# Minibinder mutants against a clostridial GTP pyrophosphokinase

Target, GTP pyrophosphokinase from Clostridia: MRLLLESESVSKALGLAAAAHKGQVDKAGEDYIKHPIAVAERLDTEDEQTAALLHDIVEDTPVTLEDLANAGFSGRVLHAVCCLTHKYGETREAYISRIAEDPLAVRVKLADLAHNSDLSRMPAPSAKDYARAERYAKEAAFLMKANKQGGVSLEER

Starting minibinder: QPGNKIKFKNLQAGKDFFIDFLKADMIALGRKMPDEKEVSKELDDFDFKNVTWKKIYEELKKYVEQ

Computed backbone of the complex, before any changes:
């Protein structure tokens, strides 16, 4: 799905994320902003694309949820970004369980997991790469189930 | 309210923000980035002291719609 750049919300999110992630690169040396763009392109609505563009901003930059509120993003988007941001000392299971409570956060996280689990981008996947992809598949299955029935807890490791 | 204000330390910080924003738009659109020196020159008269997100978005559209 192309980004809905005619949307002020999506365009604002892209600009803020590009500025906040400036100077960050992925493991391949590509500008980090390409990751939020790729995740957002898997999604369909303004809210989904806005939240996806912002999903790492609080975790990986000095930008705060208060900064995002002051920029005029909706409460729905802000809540999803909050759910998508790891808390200090939080287990992976608790993190995924918080995401499961918010349908918008679930959609964004499913897109994020799908993007990050693409082993075809790796010439020689290691045993650790396969184990990580398997964990992401279990988390995606849990989130897909929660999306249909409302929040459930992850108890697996 | 719509059009929340943005604060920049100085003109150059405002220009750097705008250029980074435009680069991201060009990546998303699959287009070639304009000459940064020409963009910077065009922004000499842009009022970054009293700018809103809406004003930035409107200025950006001049490059996206061409």
């Amino acid at each position: 799905m192309r980004l809905l750049l005619e949307s002020e919300s999506v365009s604002k999110a892209l600009g803020l994320a590009a500025a906040a992630h400036k100077g960050q690169v992925d493991k391949a040396g590509e500008d980090y902003i390409k990751h939020p763009i790729a995740v957002a392109e898997r999604l369909d609505t303004e809210d989904e694309q806005t939240a996806a563009l912002l999903h790492d901003i609080v975790e990986d930059t000095p930008v705060t949820l208060e900064d995002l509120a002051n920029a005029g993003f909706s409460g729905r988007v802000l809540h999803a970004v909050c759910c998508l941001t790891h808390k200090y000392g939080e287990t992976r299971e608790a993190y995924i369980s918080r995401i499961a409570e918010d349908p918008l956060a679930v959609r964004v996280k499913l897109a994020d997991l799908a993007h990050n689990s693409d082993l075809s981008r790796m010439p020689a996947p290691s045993a650790k790469d396969y184990a990580r992809a398997e964990r992401y598949a279990k988390e995606a299955a849990f989130l897909m189930k929660a999306n249909k029935q409302g929040g459930v807890s992850l108890e697996e490791r | 309210q719509p059009g929340n204000k943005i604060k920049f330390k100085n003109l150059q910080a405002g220009k750097d923000f705008f250029i980074d924003f435009l680069k991201a738009d060009m990546i998303a659109l699959g287009r070639k980035m304009p000459d940064e020196k020409e963009v910077s020159k065009e922004l000499d008269d842009f009022d970054f002291k009293n700018v809103t997100w809406k004003k930035i978005y409107e200025e950006l559209k001049k490059y996206v719609e061409q």

All structures and binding effects described here are predicted by computation, not measured.

## 1. p.Phe17Leu

Phe17, in the binder's first helix, packs against target Ala19. What is the predicted binding outcome of p.Phe17Leu?

Result: A reduction, so the starting sequence remains the best design so far. The mutant cannot be placed reliably on the target, leaving its contacts unknown. Leucine may cover the small alanine less well than a flat ring does.

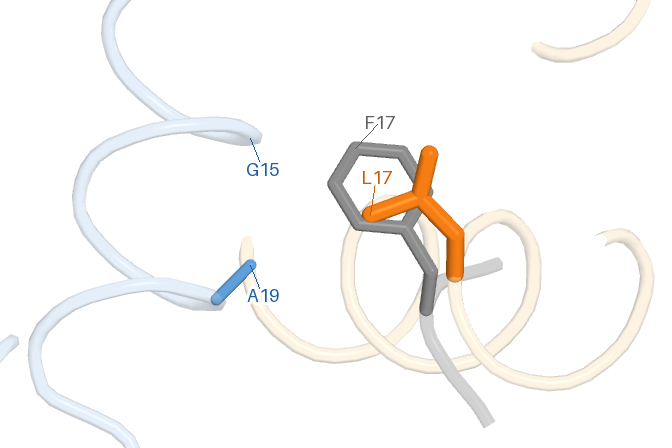
Binder p.Phe17Leu near target Gly15 and Ala19, with the old side chain gray, the new one orange and target residues blue. Here and below, any dashes link polar atoms that lie close in one sampled model; some don't hold up in repeat predictions, and the text doesn't count them.

## 2. p.Phe21Leu

One helical turn along, binder Phe21 rests on target Ser11 and Gly15. Is p.Phe21Leu predicted to be affinity-enhancing, affinity-reducing or neutral?

Result: Affinity-reducing, and it is dropped. No dependable binding mode emerges. Glycine leaves the target's backbone exposed, and branched leucine may fit that surface poorly.

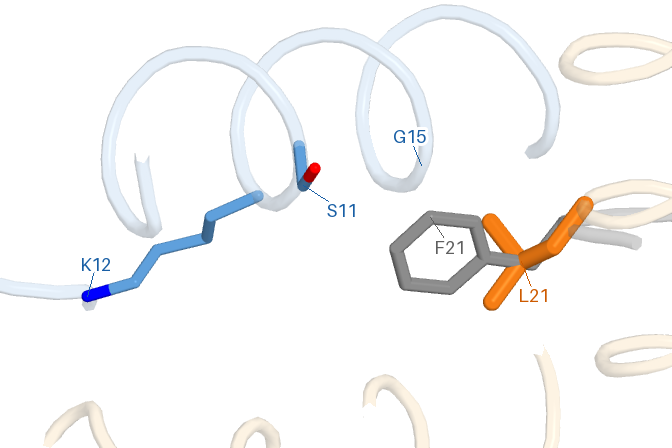
Binder p.Phe21Leu with target Ser11, Lys12 and Gly15.

## 3. p.Ala24Leu/p.Asp25Glu/p.Tyr57Asn

In the binder's first helix, Ala24 packs on target Leu14, and Asp25 grazes target Leu5 and Leu14. Third-helix Tyr57 lies against target Glu8 and Ser11 and hydrogen-bonds to the Glu6 backbone. How would these replacements change the modelled interaction?

Result: They would weaken it, and none is kept. The mutant's position is uncertain. Crowding at 24 or loss of the tyrosine ring could be responsible, but the effects cannot be separated.

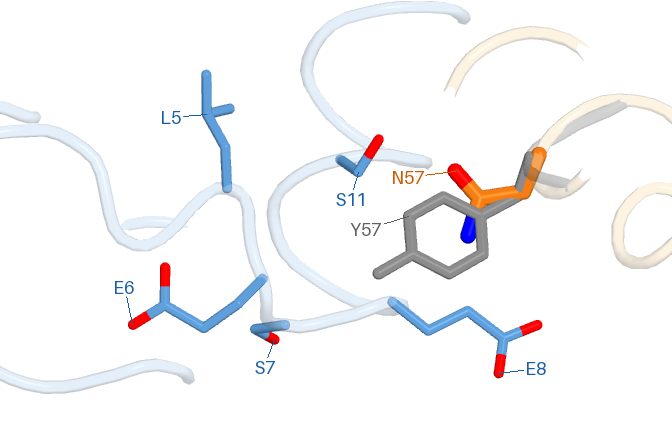
Binder p.Tyr57Asn overlaid on the starting pose, near target Glu6, Glu8 and Ser11.

## 4. p.Phe17Tyr

This replacement adds a hydroxyl to the binder ring that touches target Ala19. Is the p.Phe17Tyr mutant expected to bind worse?

Result: Yes, worse, so Phe17 stays. The model finds no convincing arrangement. Retaining a ring seems insufficient, perhaps because the hydroxyl lacks room or a partner.

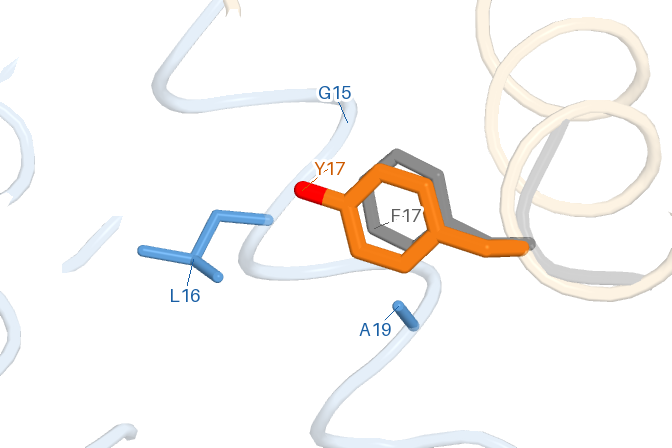
Binder p.Phe17Tyr overlaid on the starting pose, beside target Gly15, Leu16 and Ala19.

## 5. p.Phe17Met/p.Asp20Pro/p.Phe21Leu

Binder Phe17 contacts target Ala19, and binder Phe21 covers target Ser11 and Gly15. Between them, Asp20 forms a salt bridge with target Lys22. Is binding predicted to be better with these replacements?

Result: No, worse, and the set is discarded. No trustworthy complex results. Leu21 is already unfavorable alone, and proline, lacking a backbone NH, may also distort the helix.

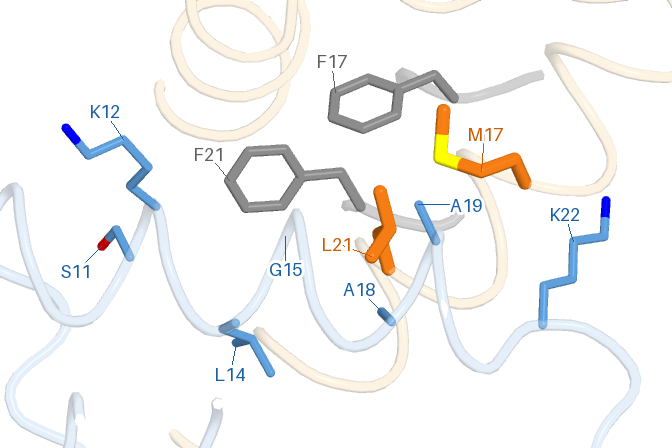
Binder p.Phe17Met and p.Phe21Leu with target Ser11, Gly15, Ala19 and Lys22.

## 6. p.Asn4Gln

Binder Asn4 sits in a loop and makes no lasting contact with the target. What is the computed binding outcome of p.Asn4Gln?

Result: A reduction, so Asn4 is retained. The binder's placement becomes doubtful, which the contacts do not explain. The starting pose may simply be fragile, a reason to interpret the other setbacks cautiously.

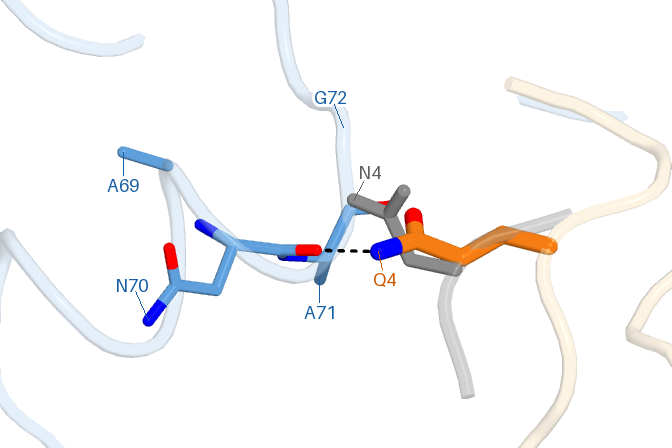
Binder p.Asn4Gln with target Asn70, Ala71 and Gly72.

## 7. p.Asp16Phe/p.Ala24Arg/p.Tyr57Phe

Binder Asp16, in the first helix, brushes target Lys22, and binder Ala24 meets target Leu14. Binder Tyr57 packs on target Glu8 and Ser11 while bonding to the Glu6 backbone. Classify this mutant's predicted effect as affinity-enhancing, affinity-reducing or neutral.

Result: Affinity-reducing, and it is set aside. Its contacts cannot be assigned with confidence. Placing arginine against a leucine and removing tyrosine's hydrogen-bonding hydroxyl are both plausible costs.

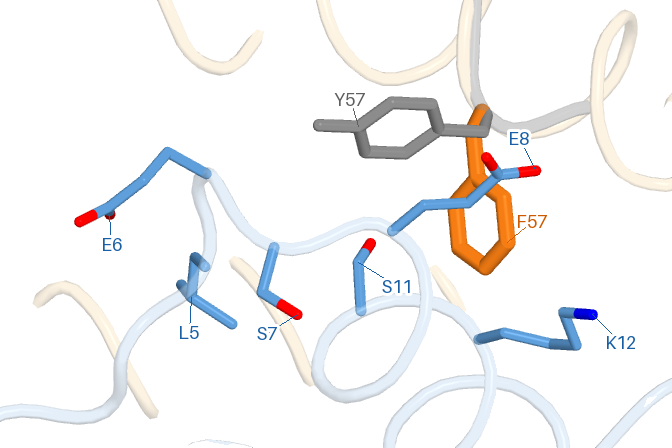
Binder p.Tyr57Phe overlaid on the starting pose, near target Glu6, Glu8 and Ser11.

## 8. p.Asp20Trp/p.Phe21Gln/p.Trp53Met

Binder Asp20 pairs with target Lys22, and binder Phe21 lies over target Ser11 and Gly15. Trp53, in the binder's third helix, packs against target Lys12 and Leu16. How would these replacements change the predicted interaction?

Result: They would weaken it, so none carries forward. The complex is poorly defined. Flexible chains replace the rings at 21 and 53 while the salt bridge is removed, and any of these could matter.

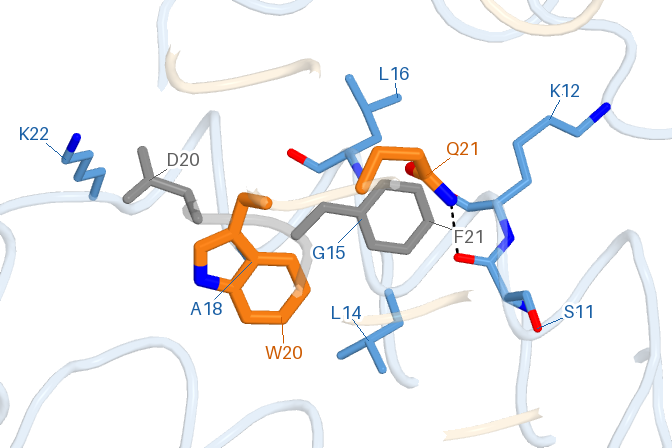
Binder p.Asp20Trp and p.Phe21Gln with target Ser11, Gly15 and Lys22.

## 9. p.Ala28Leu

Late in the binder's first helix, Ala28 touches target Leu3. Is p.Ala28Leu expected to make binding worse?

Result: Yes, worse, and Ala28 stays. No clear docking position is found. Leucine suits a nonpolar neighbor chemically, so its size is the likelier problem.

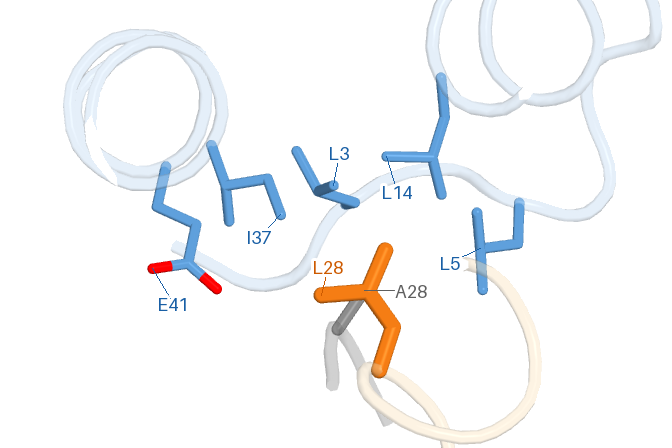
Binder p.Ala28Leu with target Leu3, Leu5, Leu14 and Ile37.

## 10. p.Ala24Glu

The methyl group of binder Ala24 sits against target Leu14. Does the binder bind better in the model with p.Ala24Glu?

Result: No, worse, so the replacement is dropped. The mutant has no reliable pose. Glutamate probably brings both excess length and a charge that is costly to bury against leucine.

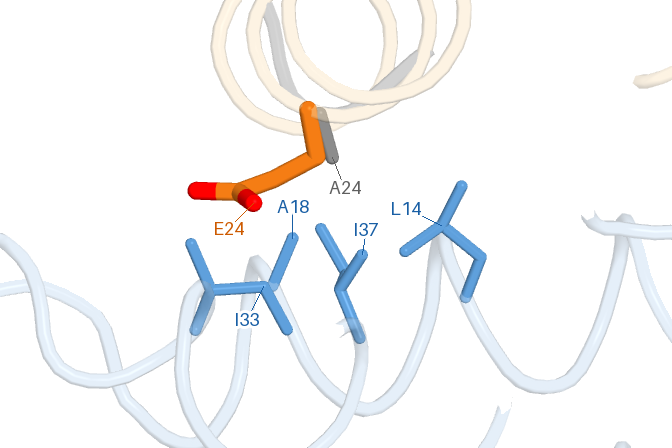
Binder p.Ala24Glu overlaid on the starting pose, among target Leu14, Ala18, Ile33 and Ile37.

## 11. p.Phe21Leu/p.Ile27Phe/p.Lys54Ile

Binder Phe21 contacts target Ser11 and Gly15, and Ile27, on the same helix, packs against target Lys34 and Ile37. Third-helix Lys54 only skims target Glu8. What is the predicted binding outcome of this combination?

Result: A reduction, and the best design so far is unchanged. The binding mode is unresolved. Leu21 could account for this alone, so little is learned about the other replacements.

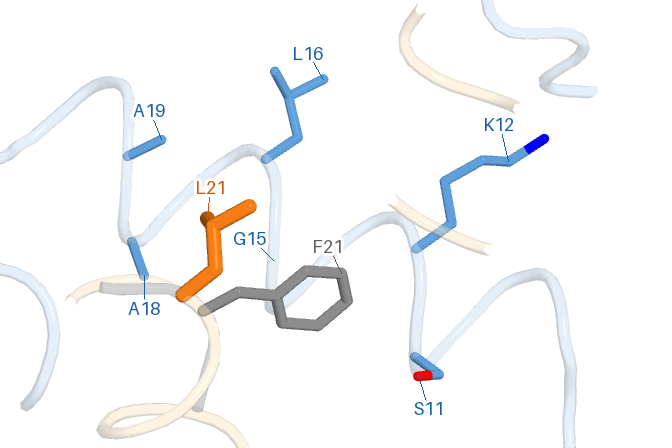
Binder p.Phe21Leu with target Ser11, Lys12 and Gly15.

## 12. p.Phe17Trp

Here a larger ring system replaces binder Phe17, which lies on target Ala19. Is p.Phe17Trp computed to be affinity-enhancing, affinity-reducing or neutral?

Result: Affinity-reducing, and it is not kept. The model cannot settle the binder in place. With leucine and tyrosine also disfavored, this site seems to prefer phenylalanine's particular size and shape.

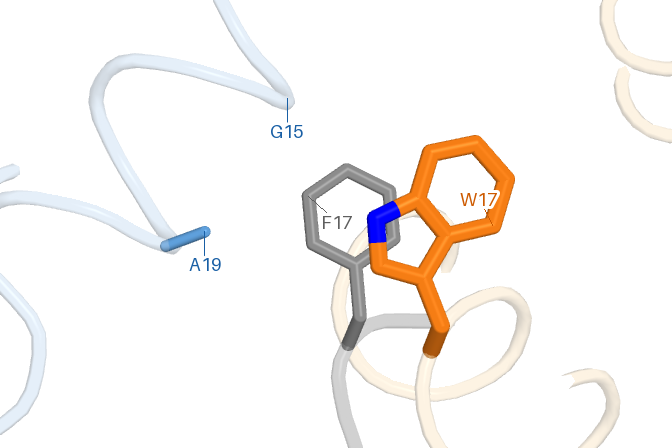
Binder p.Phe17Trp beside target Gly15 and Ala19.

## 13. p.Ala24Phe

Binder Ala24 makes a nonpolar contact with target Leu14. How would p.Ala24Phe change the modelled interaction?

Result: It would weaken it, so alanine remains. No credible arrangement appears. Because an uncharged side chain also does worse, limited space is a better explanation than charge alone.

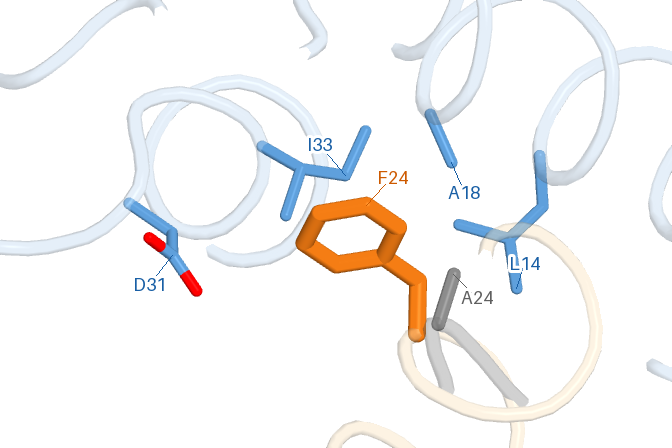
Binder p.Ala24Phe overlaid on the starting pose, near target Leu14, Ala18 and Ile33.

## 14. p.Ala24Trp

Tryptophan now takes the place of binder Ala24, opposite target Leu14. Is the p.Ala24Trp mutant predicted to bind worse?

Result: Yes, worse, and it is discarded. Its placement is again uncertain. A bulky side chain here probably holds the binder's helix away from the target.

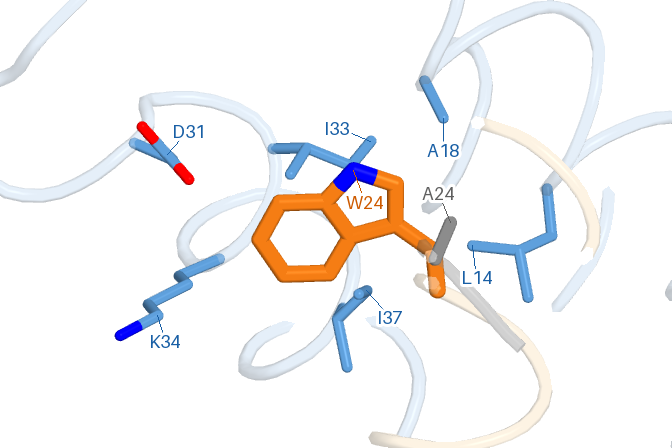
Binder p.Ala24Trp with target Leu14, Ala18, Ile33 and Ile37.

## 15. p.Asp20Lys/p.Leu29Gln/p.Leu60Met

Binder Asp20 is salt-bridged to target Lys22, and first-helix Leu29 packs on target Leu5. Leu60, in the binder's third helix, has no persistent target contact. Is binding expected to be better with these replacements?

Result: No, worse, so all are dropped. The modelled contacts are too uncertain to read. Lys20 could repel target Lys22, and Gln29 makes a nonpolar contact polar, but neither is tested alone.

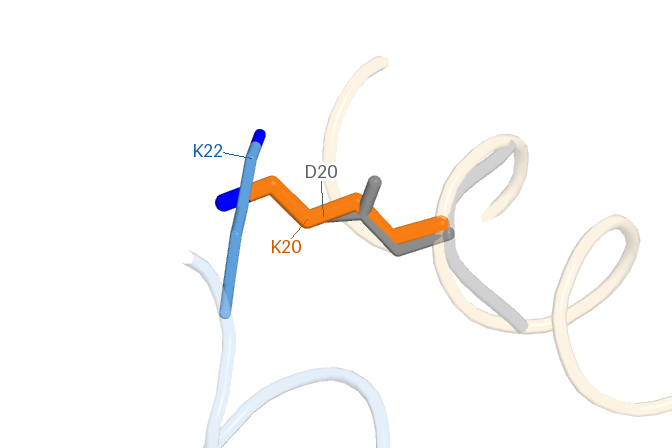
Binder p.Asp20Lys overlaid on the starting pose, facing target Lys22.

## 16. p.Ala24Ile/p.Ala28Arg/p.Trp53Tyr

Binder Ala24 and Ala28 touch target Leu14 and Leu3, respectively, while binder Trp53 covers target Lys12 and Leu16. What is the computed binding outcome of this mutant?

Result: A reduction, leaving the starting sequence as the best design so far. No well-supported complex emerges. Enlarging both alanines fits the earlier signs of crowding, though the smaller ring at 53 may contribute.

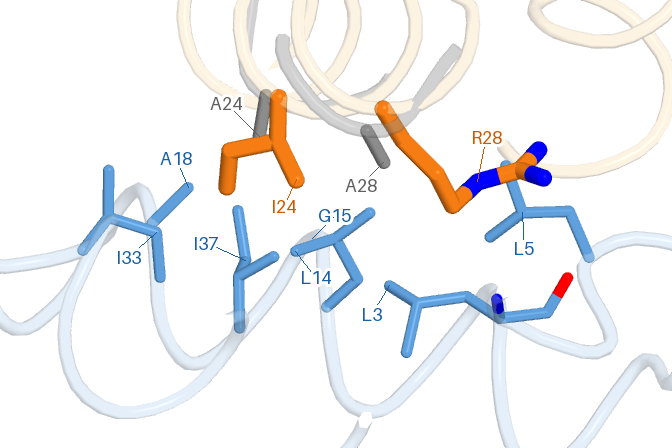
Binder p.Ala24Ile and p.Ala28Arg overlaid on the starting pose, near target Leu3, Leu14 and Ile37.

## 17. p.Phe21His

Binder Phe21 lies against target Ser11 and Gly15. Classify the predicted effect of p.Phe21His as affinity-enhancing, affinity-reducing or neutral.

Result: Strongly affinity-enhancing, and this becomes the best design so far. His21 packs on target Ser11, Leu14 and Gly15 and hydrogen-bonds to both the backbone and side chain of Ser11. Histidine probably suits the site because it combines a flat ring, which leucine and glutamine lack, with polar nitrogens, which phenylalanine lacks.

Other contacts shift too. Binder Ala28 moves from target Leu3 to Leu4, binder Leu29 moves from target Leu5 to Arg2, and binder Lys54 now packs on target Glu8.

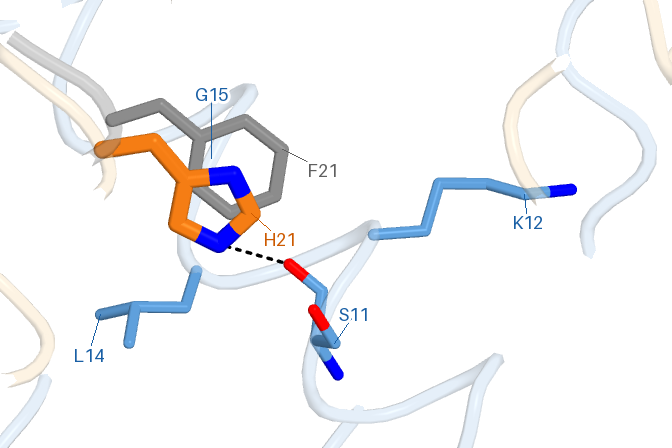
Binder p.Phe21His with target Ser11, Lys12, Leu14 and Gly15.

## 18. p.Asp20Thr/p.Asp25Val/p.Met26Phe

In the first helix of the His21 binder, Asp20 forms its salt bridge with target Lys22, Asp25 grazes target Leu14, and Met26 has no steady target contact. How would these replacements change the predicted interaction?

Result: They would strengthen it, and all are kept. Thr20 hydrogen-bonds to target Lys22 and packs on Ala18, Val25 packs on target Leu4, and Phe26 still makes no regular contact. Trading charges for compact side chains that can pack may help, although no single replacement can be credited.

Binder Ala28 exchanges target Leu4 for Ile37, binder Val64 reaches target Leu5, and binder Tyr57 gains a hydrogen bond to the Leu5 backbone. Binder Leu29 leaves target Arg2, and His21 loses its bond to the Ser11 side chain, suggesting that this bond is dispensable.

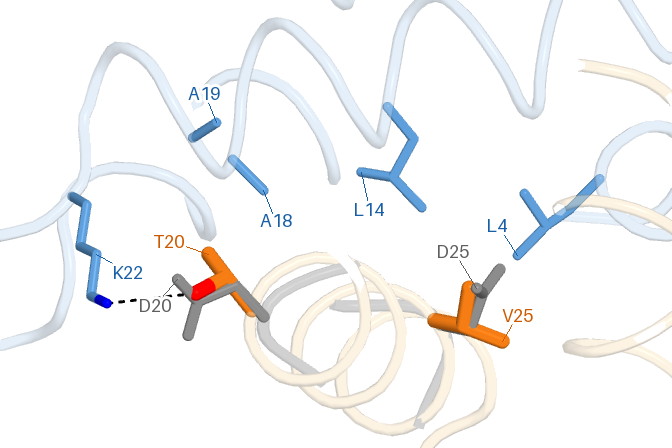
Binder p.Asp20Thr and p.Asp25Val with target Leu4, Ala18 and Lys22.

## The final design

The best design overall carries p.Asp20Thr/p.Phe21His/p.Asp25Val/p.Met26Phe. It is predicted to bind far better than the starting sequence, with a confidently modelled interface.

Final sequence: QPGNKIKFKNLQAGKDFFITHLKAVFIALGRKMPDEKEVSKELDDFDFKNVTWKKIYEELKKYVEQ

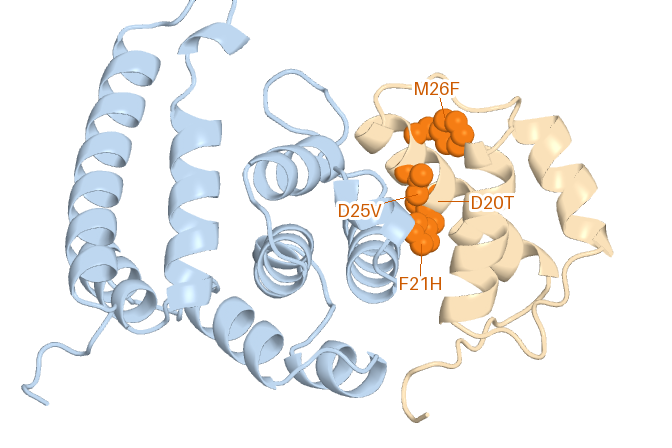
The whole final complex, with the target pale blue, the binder pale orange and side chains that differ from the start as orange spheres.

## What this target wants from a binder

Along the binder's first helix, the predictions favor close fit over bulk. The clearest preference is histidine at 21, a small polar ring that hydrogen-bonds to the backbone of target Ser11 and Gly15. They also favor phenylalanine at 17 over target Gly15 and Ala19, and alanine at 24 and 28 against target Leu14 and Ile37. Thr20, bonded to target Lys22, and Val25, against target Leu4, are favored as part of a set with Phe26, so the original salt bridge appears optional. Ile27 adds nonpolar packing on target Lys34 and Ile37.

On the binder's third helix, the favored design keeps Trp53 against target Lys12 and Leu16, and Tyr57 against target Leu5, Ser7, Glu8 and Ser11, with hydrogen bonds to the Leu5 and Ser7 backbone. The Lys54 backbone bonds to target Glu8, and Val64 packs on target Leu5. None of these binder positions is varied alone, so their requirements are less certain.

The predictions disfavor larger side chains at 24 and 28, leucine at 21, and leucine, tyrosine or tryptophan at 17. Proline, tryptophan and lysine at 20 are disfavored only in combinations. All these cautions come from the starting design, where even a mild change to a loop without steady target contact lowers predicted binding.